# Nanobody designs against a *Clostridium botulinum* NADAR domain-containing protein

Target sequence: MNKNLEKKSKNILKLENLKGLKRIVYKGNYYKFNQNPALKKYLIEAKGLILVETSPYDKIWGIGLSEEDPRAWDSNQWLGTNWLGIVLTRLRDDLIKKEKI

Starting nanobody, numbered sequentially along the chain: QVQLQESGGGLEQPGGSLRLSCATSGVTSRIGIIGWYRQAPGKQRELVATFSSRGKINYADFVEGRFTISRDNAKNTVYLQMNGLRPEDTAVYYCHAGARHGPFSPGPQYWGQGTQVTVSS

Predicted structure:
């Protein structure tokens, strides 16, 4: 097998696995927030904010920074992609739309 | 909802000192980080110093030990003691607070209106 084709195949599989994880995380958080009115209220009240996962150890699901690092408060300085924050932002927006808030 | 009011700016000579104050009010128990930024004419706003709610302090490299950030929790006030002032320290100094929103952090951010520091050559 051509090494370039094999590398492309591995990258495609890795991307599909990560997309699956995003859907699982979304679904888990959908139930978490709908089963806890206080948490759901905080999520909905965050309308207009960029939701963020502060983790110095996770540059995919988080921003690679703790909240004690001033760079965490400026998205131009983040070290990670914040996938959890993106998923929670989508969930918040979906809940606002569904409940006509 | 956090309000920030800076004071203590002014005109100073090189080598002089100033103490800036940032009085905080509103829902201050949610503040996760607070500190000072500055903006000189024609330049972007830059970090000077921060104080986290857990006590971690960060200084920009240009501070070079000349400035000290401190906090008086009883007065809900954060200070910046500025010693060894240089003409390049001339800027508007802004207090900044970043707050939590329930379990979410970073949450909303707040800025004061700024206080002018001018160091004449």
């Amino acid at each position: 097998m051509n090494k370039n084709l094999e590398k492309k195949s591995k990258n495609i599989l890795k991307l599909e696995n990560l997309k699956g994880l995003k859907r699982i995380v979304y679904k888990g958080n959908y139930y978490k927030f709908n089963q806890n009115p206080a948490l759901k209220k905080y999520l909905i009240e965050a309308k207009g904010l960029i939701l963020v996962e502060t983790s110095p150890y996770d540059k995919i699901w988080g921003i690679g920074l703790s909240e004690e690092d001033p760079r965490a408060w400026d998205s131009n300085q983040w070290l990670g992609t914040n996938w959890l924050g993106i998923v929670l932002t989508r969930l918040r927006d979906d809940l606002i739309k569904k409940e006509k808030i | 909802q956090v309000q920030l009011q800076e004071s203590g700016g002014g005109l100073e000579q090189p080598g002089g000192s100033l103490r800036l104050s940032c009085a905080t009010s509103g829902v201050t128990s949610r503040i996760g980080i607070i500190g000072w930024y500055r903006q000189a004419p024609g330049k972007q706003r830059e970090l000077v110093a921060t104080f986290s709610s857990r006590g971690k302090i960060n200084y920009a490299d240009f501070v070079e030990g000349r400035f000290t950030i401190s906090r008086d929790n009883a007065k809900n006030t954060v200070y910046l003691q500025m010693n060894g002032l240089r003409p390049e320290d001339t800027a508007v100094y802004y207090c900044h607070a970043g707050a939590r929103h329930g379990p979410f952090s970073p949450g909303p951010q707040y800025w004061g209106q700024g206080t002018q520091v001018t160091v004449s050559s």

All structures and effects on binding described here were computed, not measured.

## 1. Gln109→Arg

In the starting template, CDR3 residue Gln109 lay against target Trp73 and hydrogen-bonded to its backbone. Predicted affinity decreased with arginine. The new side chain kept both interactions, so the contacts did not explain the decline.

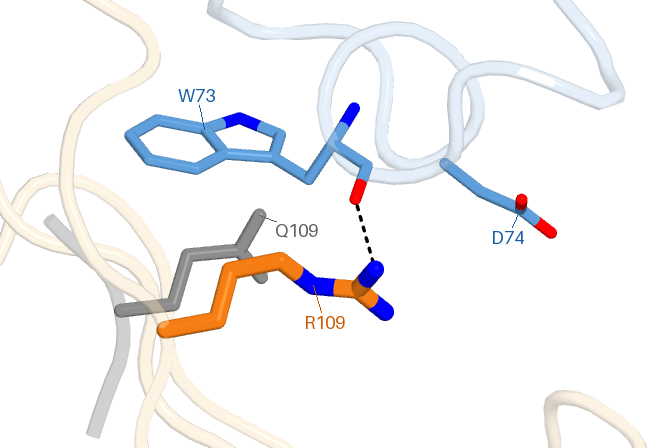
Gln109→Arg beside target Trp73 and Asp74, with the old side chain gray, the new one orange and target residues blue. The close-ups each come from a single predicted structure, whose polar contacts are dashed; the description keeps to bonds found in a majority of the models.

## 2. Pro106→Val

Pro106 in CDR3 rested against target Val52, Thr54, Ala72 and Trp73. The valine design was predicted to bind more weakly. Of these partners it retained only Val52 and Trp73, while binder His101 and Phe104 lost their packing with target Tyr42, and binder Ser105 its hydrogen bond to Glu67. The proline ring may have held this loop in shape.

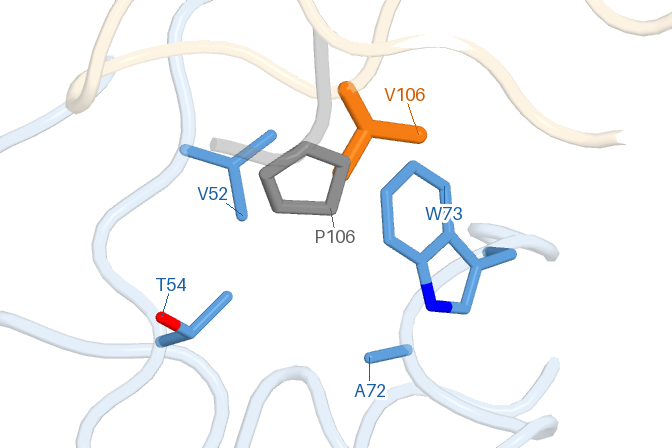
Pro106→Val with target Val52, Thr54, Ala72 and Trp73.

## 3. Ile33→Met

CDR1 residue Ile33 touched target Pro70 and Trp73. With methionine, the modelled interaction became much weaker. Met33 kept Trp73 but exchanged Pro70 for Glu68, suggesting that a compact, branched side chain fitted this nonpolar patch better than a long, flexible one.

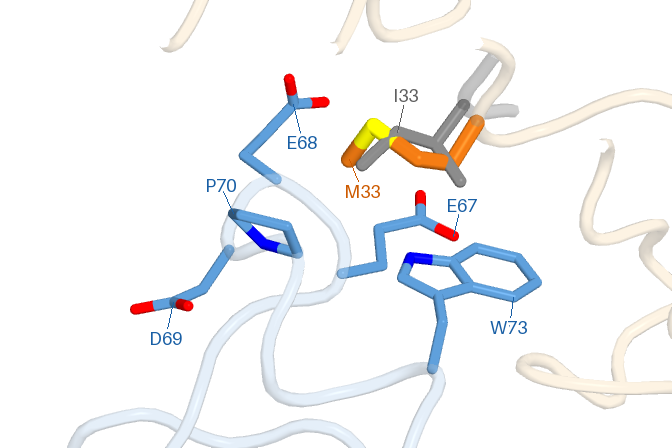
Ile33→Met with target Glu67, Glu68, Asp69, Pro70 and Trp73.

## 4. Ser105→Leu

Ser105 in CDR3 formed a hydrogen bond with target Glu67. Leucine was disfavored by the calculation. A main-chain hydrogen bond with target Val52 replaced the Glu67 bond, and binder Pro106 lost contact with Ala72. The larger side chain apparently offered no packing to offset these losses.

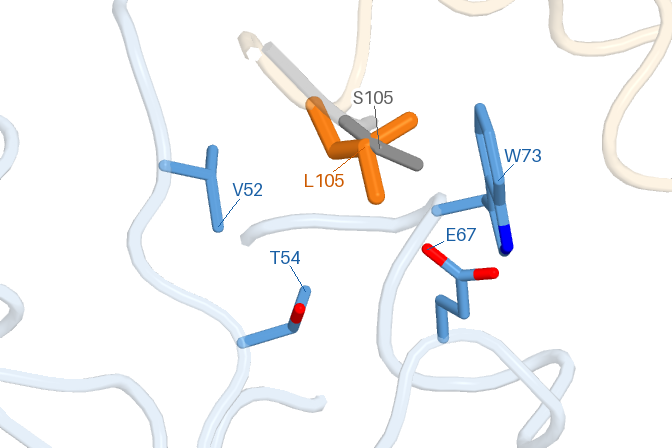
Ser105→Leu with target Val52, Thr54, Glu67 and Trp73.

## 5. Ser105→Val, Gly107→Leu and Pro108→Lys

This design altered the Glu67-binding serine together with CDR3 residues Gly107 and Pro108, which only grazed target Leu49 and Trp73. Predicted affinity increased, and the design became the template.

Val105 formed a backbone hydrogen bond with target Val52 and nestled against Val52, Thr54 and Trp73. Leu107 paired its backbone with target Ile50 and contacted Ile50, Val52 and Trp78, while Lys108 lay against Leu49. Strand-like pairing combined with hydrophobic burial probably outweighed the loss of some polar contacts, although no single mutation could be credited.

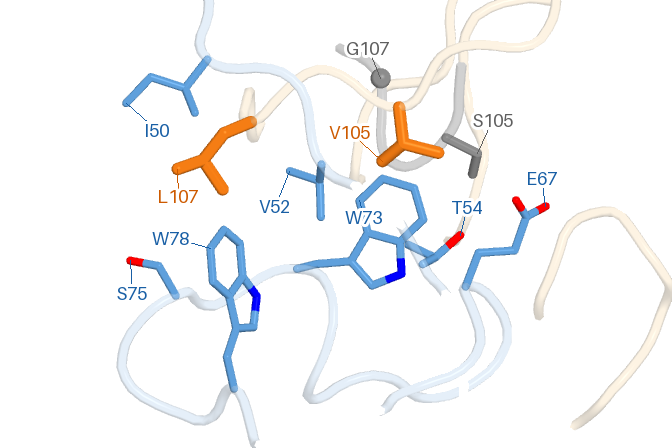
Ser105→Val and Gly107→Leu with target Ile50, Val52, Thr54, Glu67, Trp73, Ser75 and Trp78.

## 6. Gly32→Asp, Gly98→Arg and Arg100→Lys

Gly32 in CDR1 and Gly98 in CDR3 had marginal contact with target Trp73, and binder Arg100 formed a salt bridge with Glu67. The combination was predicted to weaken binding substantially. Arg98 made its own salt bridge with Glu67, but Lys100 had no stable partner and Asp32 brought a like charge near that glutamate. Binder Ile33 and Thr50 also left target Pro70. Repulsion and crowding could both have contributed.

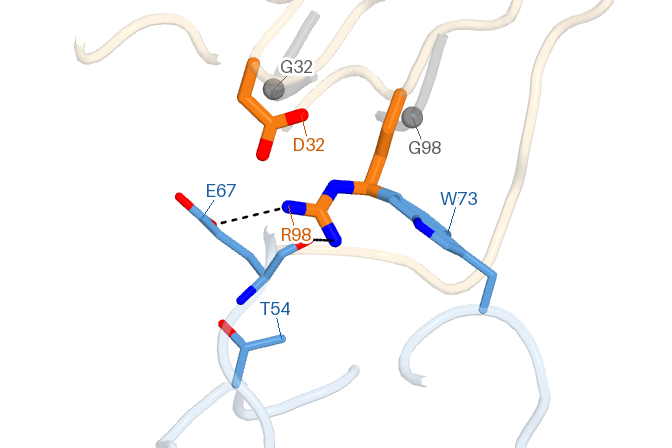
Gly98→Arg and Gly32→Asp with target Thr54, Glu67 and Trp73, the old binder superimposed on the new pose.

## 7. Gln109→Arg

The mutation from design 1 was repeated in the remodelled CDR3, where Gln109 still hydrogen-bonded to the backbone of target Trp73. This time the design was predicted to bind more tightly, and it became the template. Arg109 lay against Trp73 without that bond, binder Ser52 regained a hydrogen bond to target Glu68, and binder Arg100 added packing with Glu67. The value of arginine seemed to depend on the neighboring loop.

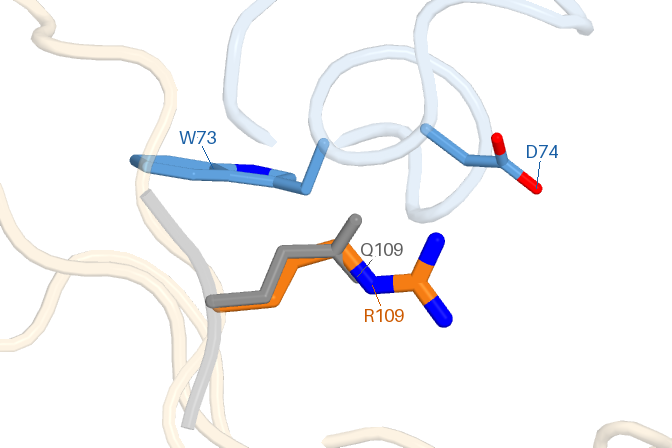
Gln109→Arg in the remodelled loop, with target Trp73 and Asp74.

## 8. Gly102→Arg

Gly102 in CDR3 only brushed target Tyr42. Predicted affinity fell sharply with arginine. Arg102 scarcely reached target Glu67, while binder His101 lost its hydrogen bond to Glu45 and Val105 its side-chain contact with Val52. The long residue probably disturbed the loop without gaining a partner.

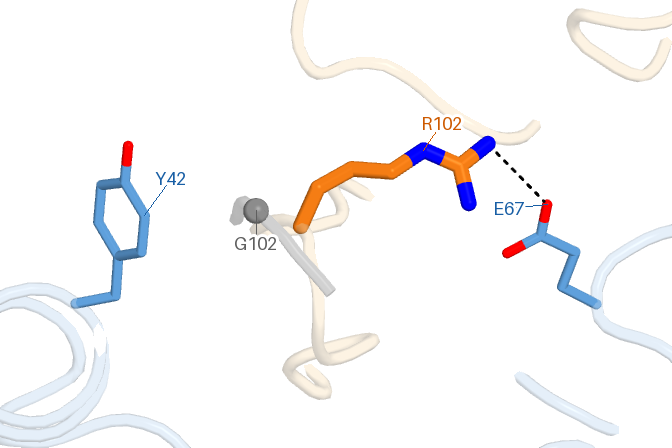
Gly102→Arg with target Tyr42 and Glu67.

## 9. Arg54→Lys

CDR2 residue Arg54 leaned on target Glu68. Lysine left predicted affinity essentially unchanged, and the template was retained. Lys54 kept the contact and formed a salt bridge with Glu68, suggesting that either positive side chain suited this acidic loop.

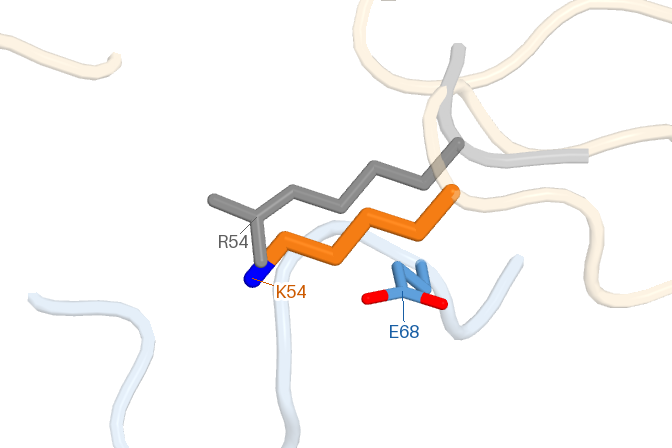
Arg54→Lys with target Glu68.

## 10. Lys56→Tyr

Lys56, also in CDR2, lay along target Glu68. The calculation showed no clear preference between lysine and tyrosine, so lysine stayed. Tyr56 made little contact with Glu68, implying that the original interaction contributed little.

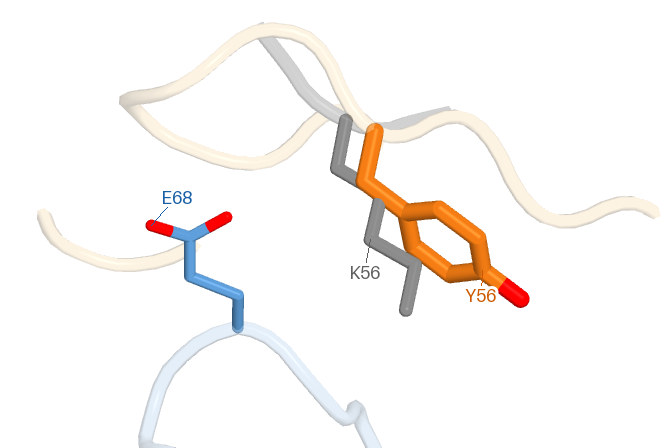
Lys56→Tyr with target Glu68.

## 11. Gly102→Tyr

The CDR3 glycine at the edge of target Tyr42 was next replaced with an aromatic residue. The modelled interaction weakened greatly. Tyr102 hardly engaged Tyr42, and, as with arginine, binder His101 lost its bond to Glu45 and Val105 its packing with Val52. The cost again appeared to arise in neighboring residues.

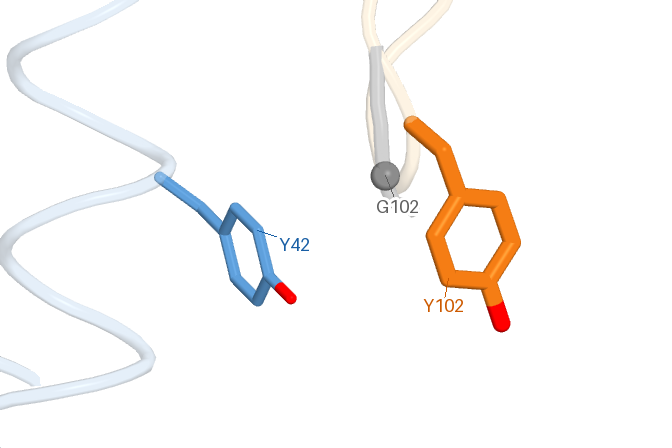
Gly102→Tyr with target Tyr42.

## 12. Val105→Pro

Binder Val105 paired with the backbone of target Val52 and touched Val52, Thr54 and Trp73. Proline was strongly disfavored by the calculation. It preserved the Val52 interactions but lost Thr54 and Trp73, and binder Leu107 no longer packed with Ile50 or Trp78. The constrained ring probably distorted the paired segment.

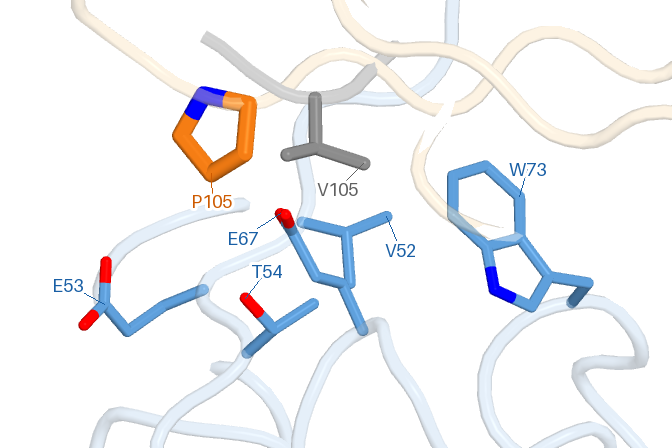
Val105→Pro with target Val52, Glu53, Thr54, Glu67 and Trp73.

## 13. Gly98→Val

Gly98, near the base of CDR3, made only glancing contact with target Trp73. The valine design was predicted to bind much more weakly. Val98 did reach Trp73, but binder Ile33 shifted from Pro70 to Glu68 and Val105 lost its packing with Val52. The added side chain seemed to displace better contacts.

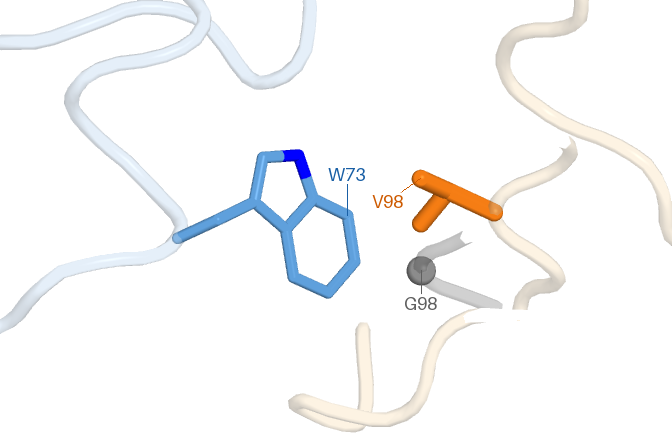
Gly98→Val with target Trp73.

## 14. Pro106→Val

Binder Pro106 now sat against target Ala46 and Leu49, a different environment from that in design 2. Valine was predicted to strengthen binding, and this design became the template. Val106 kept the Leu49 contact, and its backbone and that of binder Ala99 each hydrogen-bonded to target Trp73. Binder Asn58 also gained a bond to the Glu68 backbone. Removing the ring may have let the remodelled loop settle into a better hydrogen-bonding geometry.

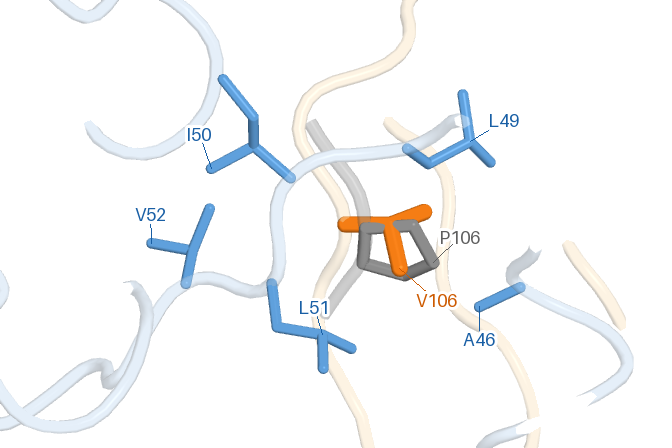
Pro106→Val with target Ala46, Leu49, Ile50, Leu51 and Val52.

## 15. Gly102→Leu

Binder Gly102 remained barely in contact with target Tyr42. With leucine, predicted affinity was about the same, and glycine was kept. Leu102 added no real packing, and binder Arg100 lost its salt bridge to Glu67. Glycine was thus not essential here, though the tolerance could reflect either leucine itself or the newer template.

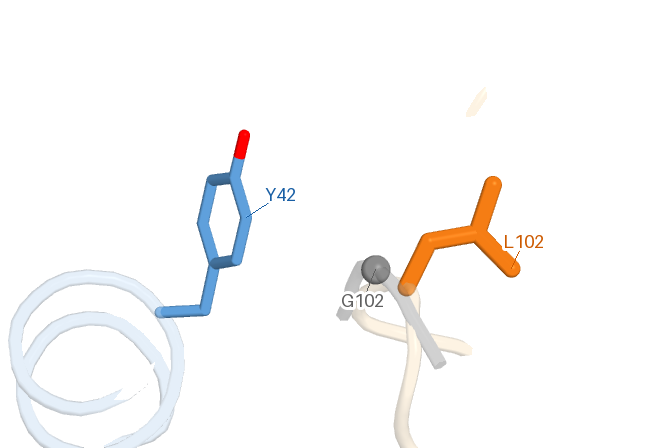
Gly102→Leu with target Tyr42.

## 16. Arg109→Leu

In this template, binder Arg109 both lay against target Trp73 and hydrogen-bonded to its backbone. The modelled interaction became weaker with leucine. Leu109 kept the packing, but its side chain cannot donate a hydrogen bond, which likely accounted for the decline.

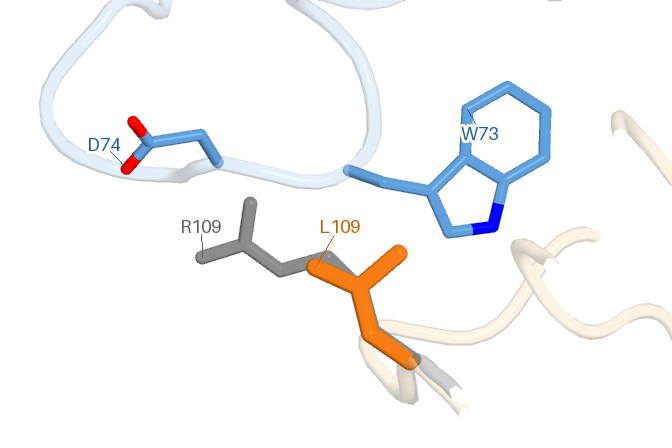
Arg109→Leu with target Trp73 and Asp74.

## 17. Gly98→Phe, Gly102→Lys and Pro103→Ile

In CDR3, Gly98 and Gly102 skimmed target Trp73 and Tyr42, respectively, while Pro103 rested on Leu39 and Tyr42. Predicted affinity decreased markedly. Phe98 reached Trp73 and Lys102 reached Tyr42, but Ile103 retained only a faint contact with Leu39. Binder Ile33 and Thr50 lost target Pro70. Ile33 had done so in every design that enlarged residue 98, pointing to crowding there, although the other mutations may have contributed.

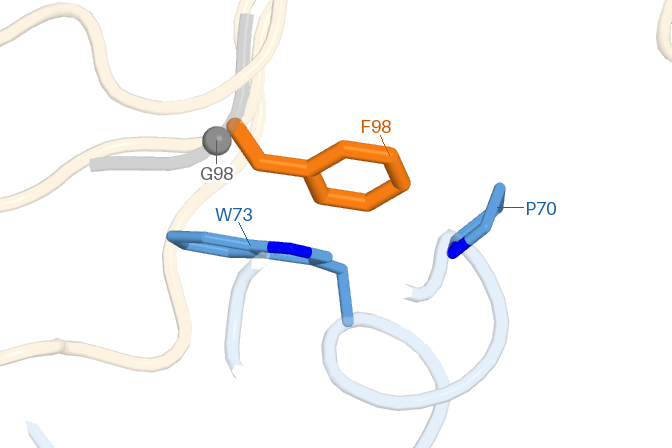
Gly98→Phe with target Pro70 and Trp73.

## 18. Leu107→Ile

Binder Leu107 paired with the backbone of target Ile50 and contacted Ile50, Trp73, Ser75 and Trp78. Isoleucine had no appreciable effect on predicted affinity, and the template stood. Ile107 preserved the pairing and the Ile50 and Trp78 contacts, which apparently sufficed even though binder Ala99 and Val106 lost their bonds to Trp73.

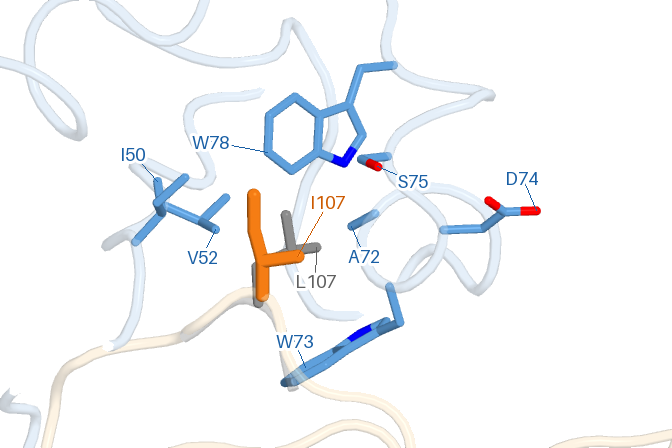
Leu107→Ile with target Ile50, Val52, Ala72, Trp73, Asp74, Ser75 and Trp78.

## 19. Val105→Ser, Leu107→Gly and Lys108→Pro

These mutations restored the starting residues in the CDR3 segment that ran along target Leu49 to Val52 and reached Trp73 and Trp78. The design was predicted to bind far more weakly. The restored residues barely met the target, backbone pairing with Ile50 and Val52 disappeared, and binder Ala99 and Val106 lost their bonds to Trp73. This supported a central role for the segment as a whole.

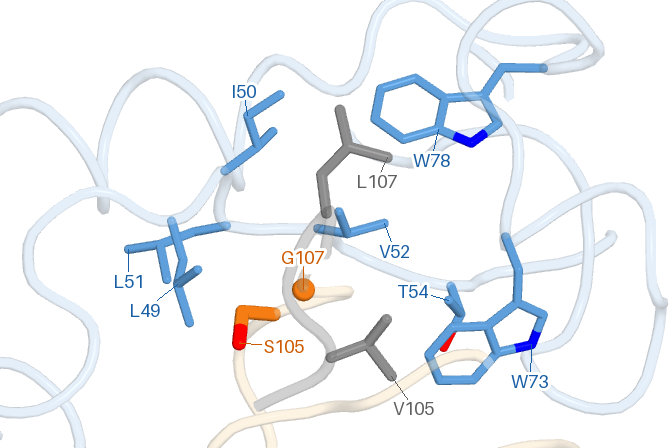
Val105→Ser and Leu107→Gly with target Leu49, Ile50, Leu51, Val52, Thr54, Trp73 and Trp78.

## Final design and preferences of the target

Design 14 was the best overall, carrying Ser105→Val, Pro106→Val, Gly107→Leu, Pro108→Lys and Gln109→Arg. Its interface was modelled with confidence, and its predicted affinity was much higher than that of the starting nanobody.

Final sequence: QVQLQESGGGLEQPGGSLRLSCATSGVTSRIGIIGWYRQAPGKQRELVATFSSRGKINYADFVEGRFTISRDNAKNTVYLQMNGLRPEDTAVYYCHAGARHGPFVVLKRYWGQGTQVTVSS

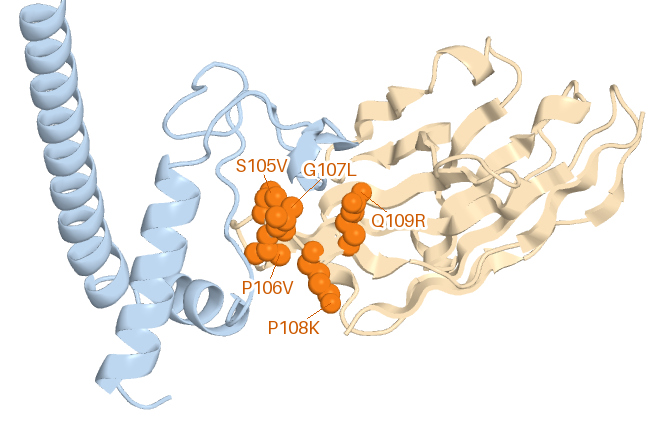
The final complex, with the target pale blue, the binder pale orange and side chains that differ from the start as orange spheres.

The predictions favored a CDR3 that paired its backbone with target Ile50 and Val52 and covered the surrounding nonpolar surface. This was best served by valine at binder position 105 and leucine or isoleucine at 107, alongside Lys108. Valine at 106 and arginine at 109, both engaging target Trp73, were favored only after that segment had been remodelled. Binder Phe104, never varied, contacted a hydrophobic patch of target Phe33, Tyr42, Leu43 and Leu51.

Elsewhere, the calculations favored a branched Ile33 on the binder against target Pro70 and Trp73, with glycine at 98. Binder Arg54 and Arg100 complemented the acidic target loop at Glu67 and Glu68, although lysine served equally at 54 and position 56 tolerated tyrosine.

The predictions argued against added bulk at binder position 98, methionine at 33, arginine or tyrosine at 102, proline at 105 and leucine at 109. An acidic residue near target Glu67 was also suspect, though tested only in combination. New contacts tended not to help when they came at the expense of packing with target Pro70 or Val52.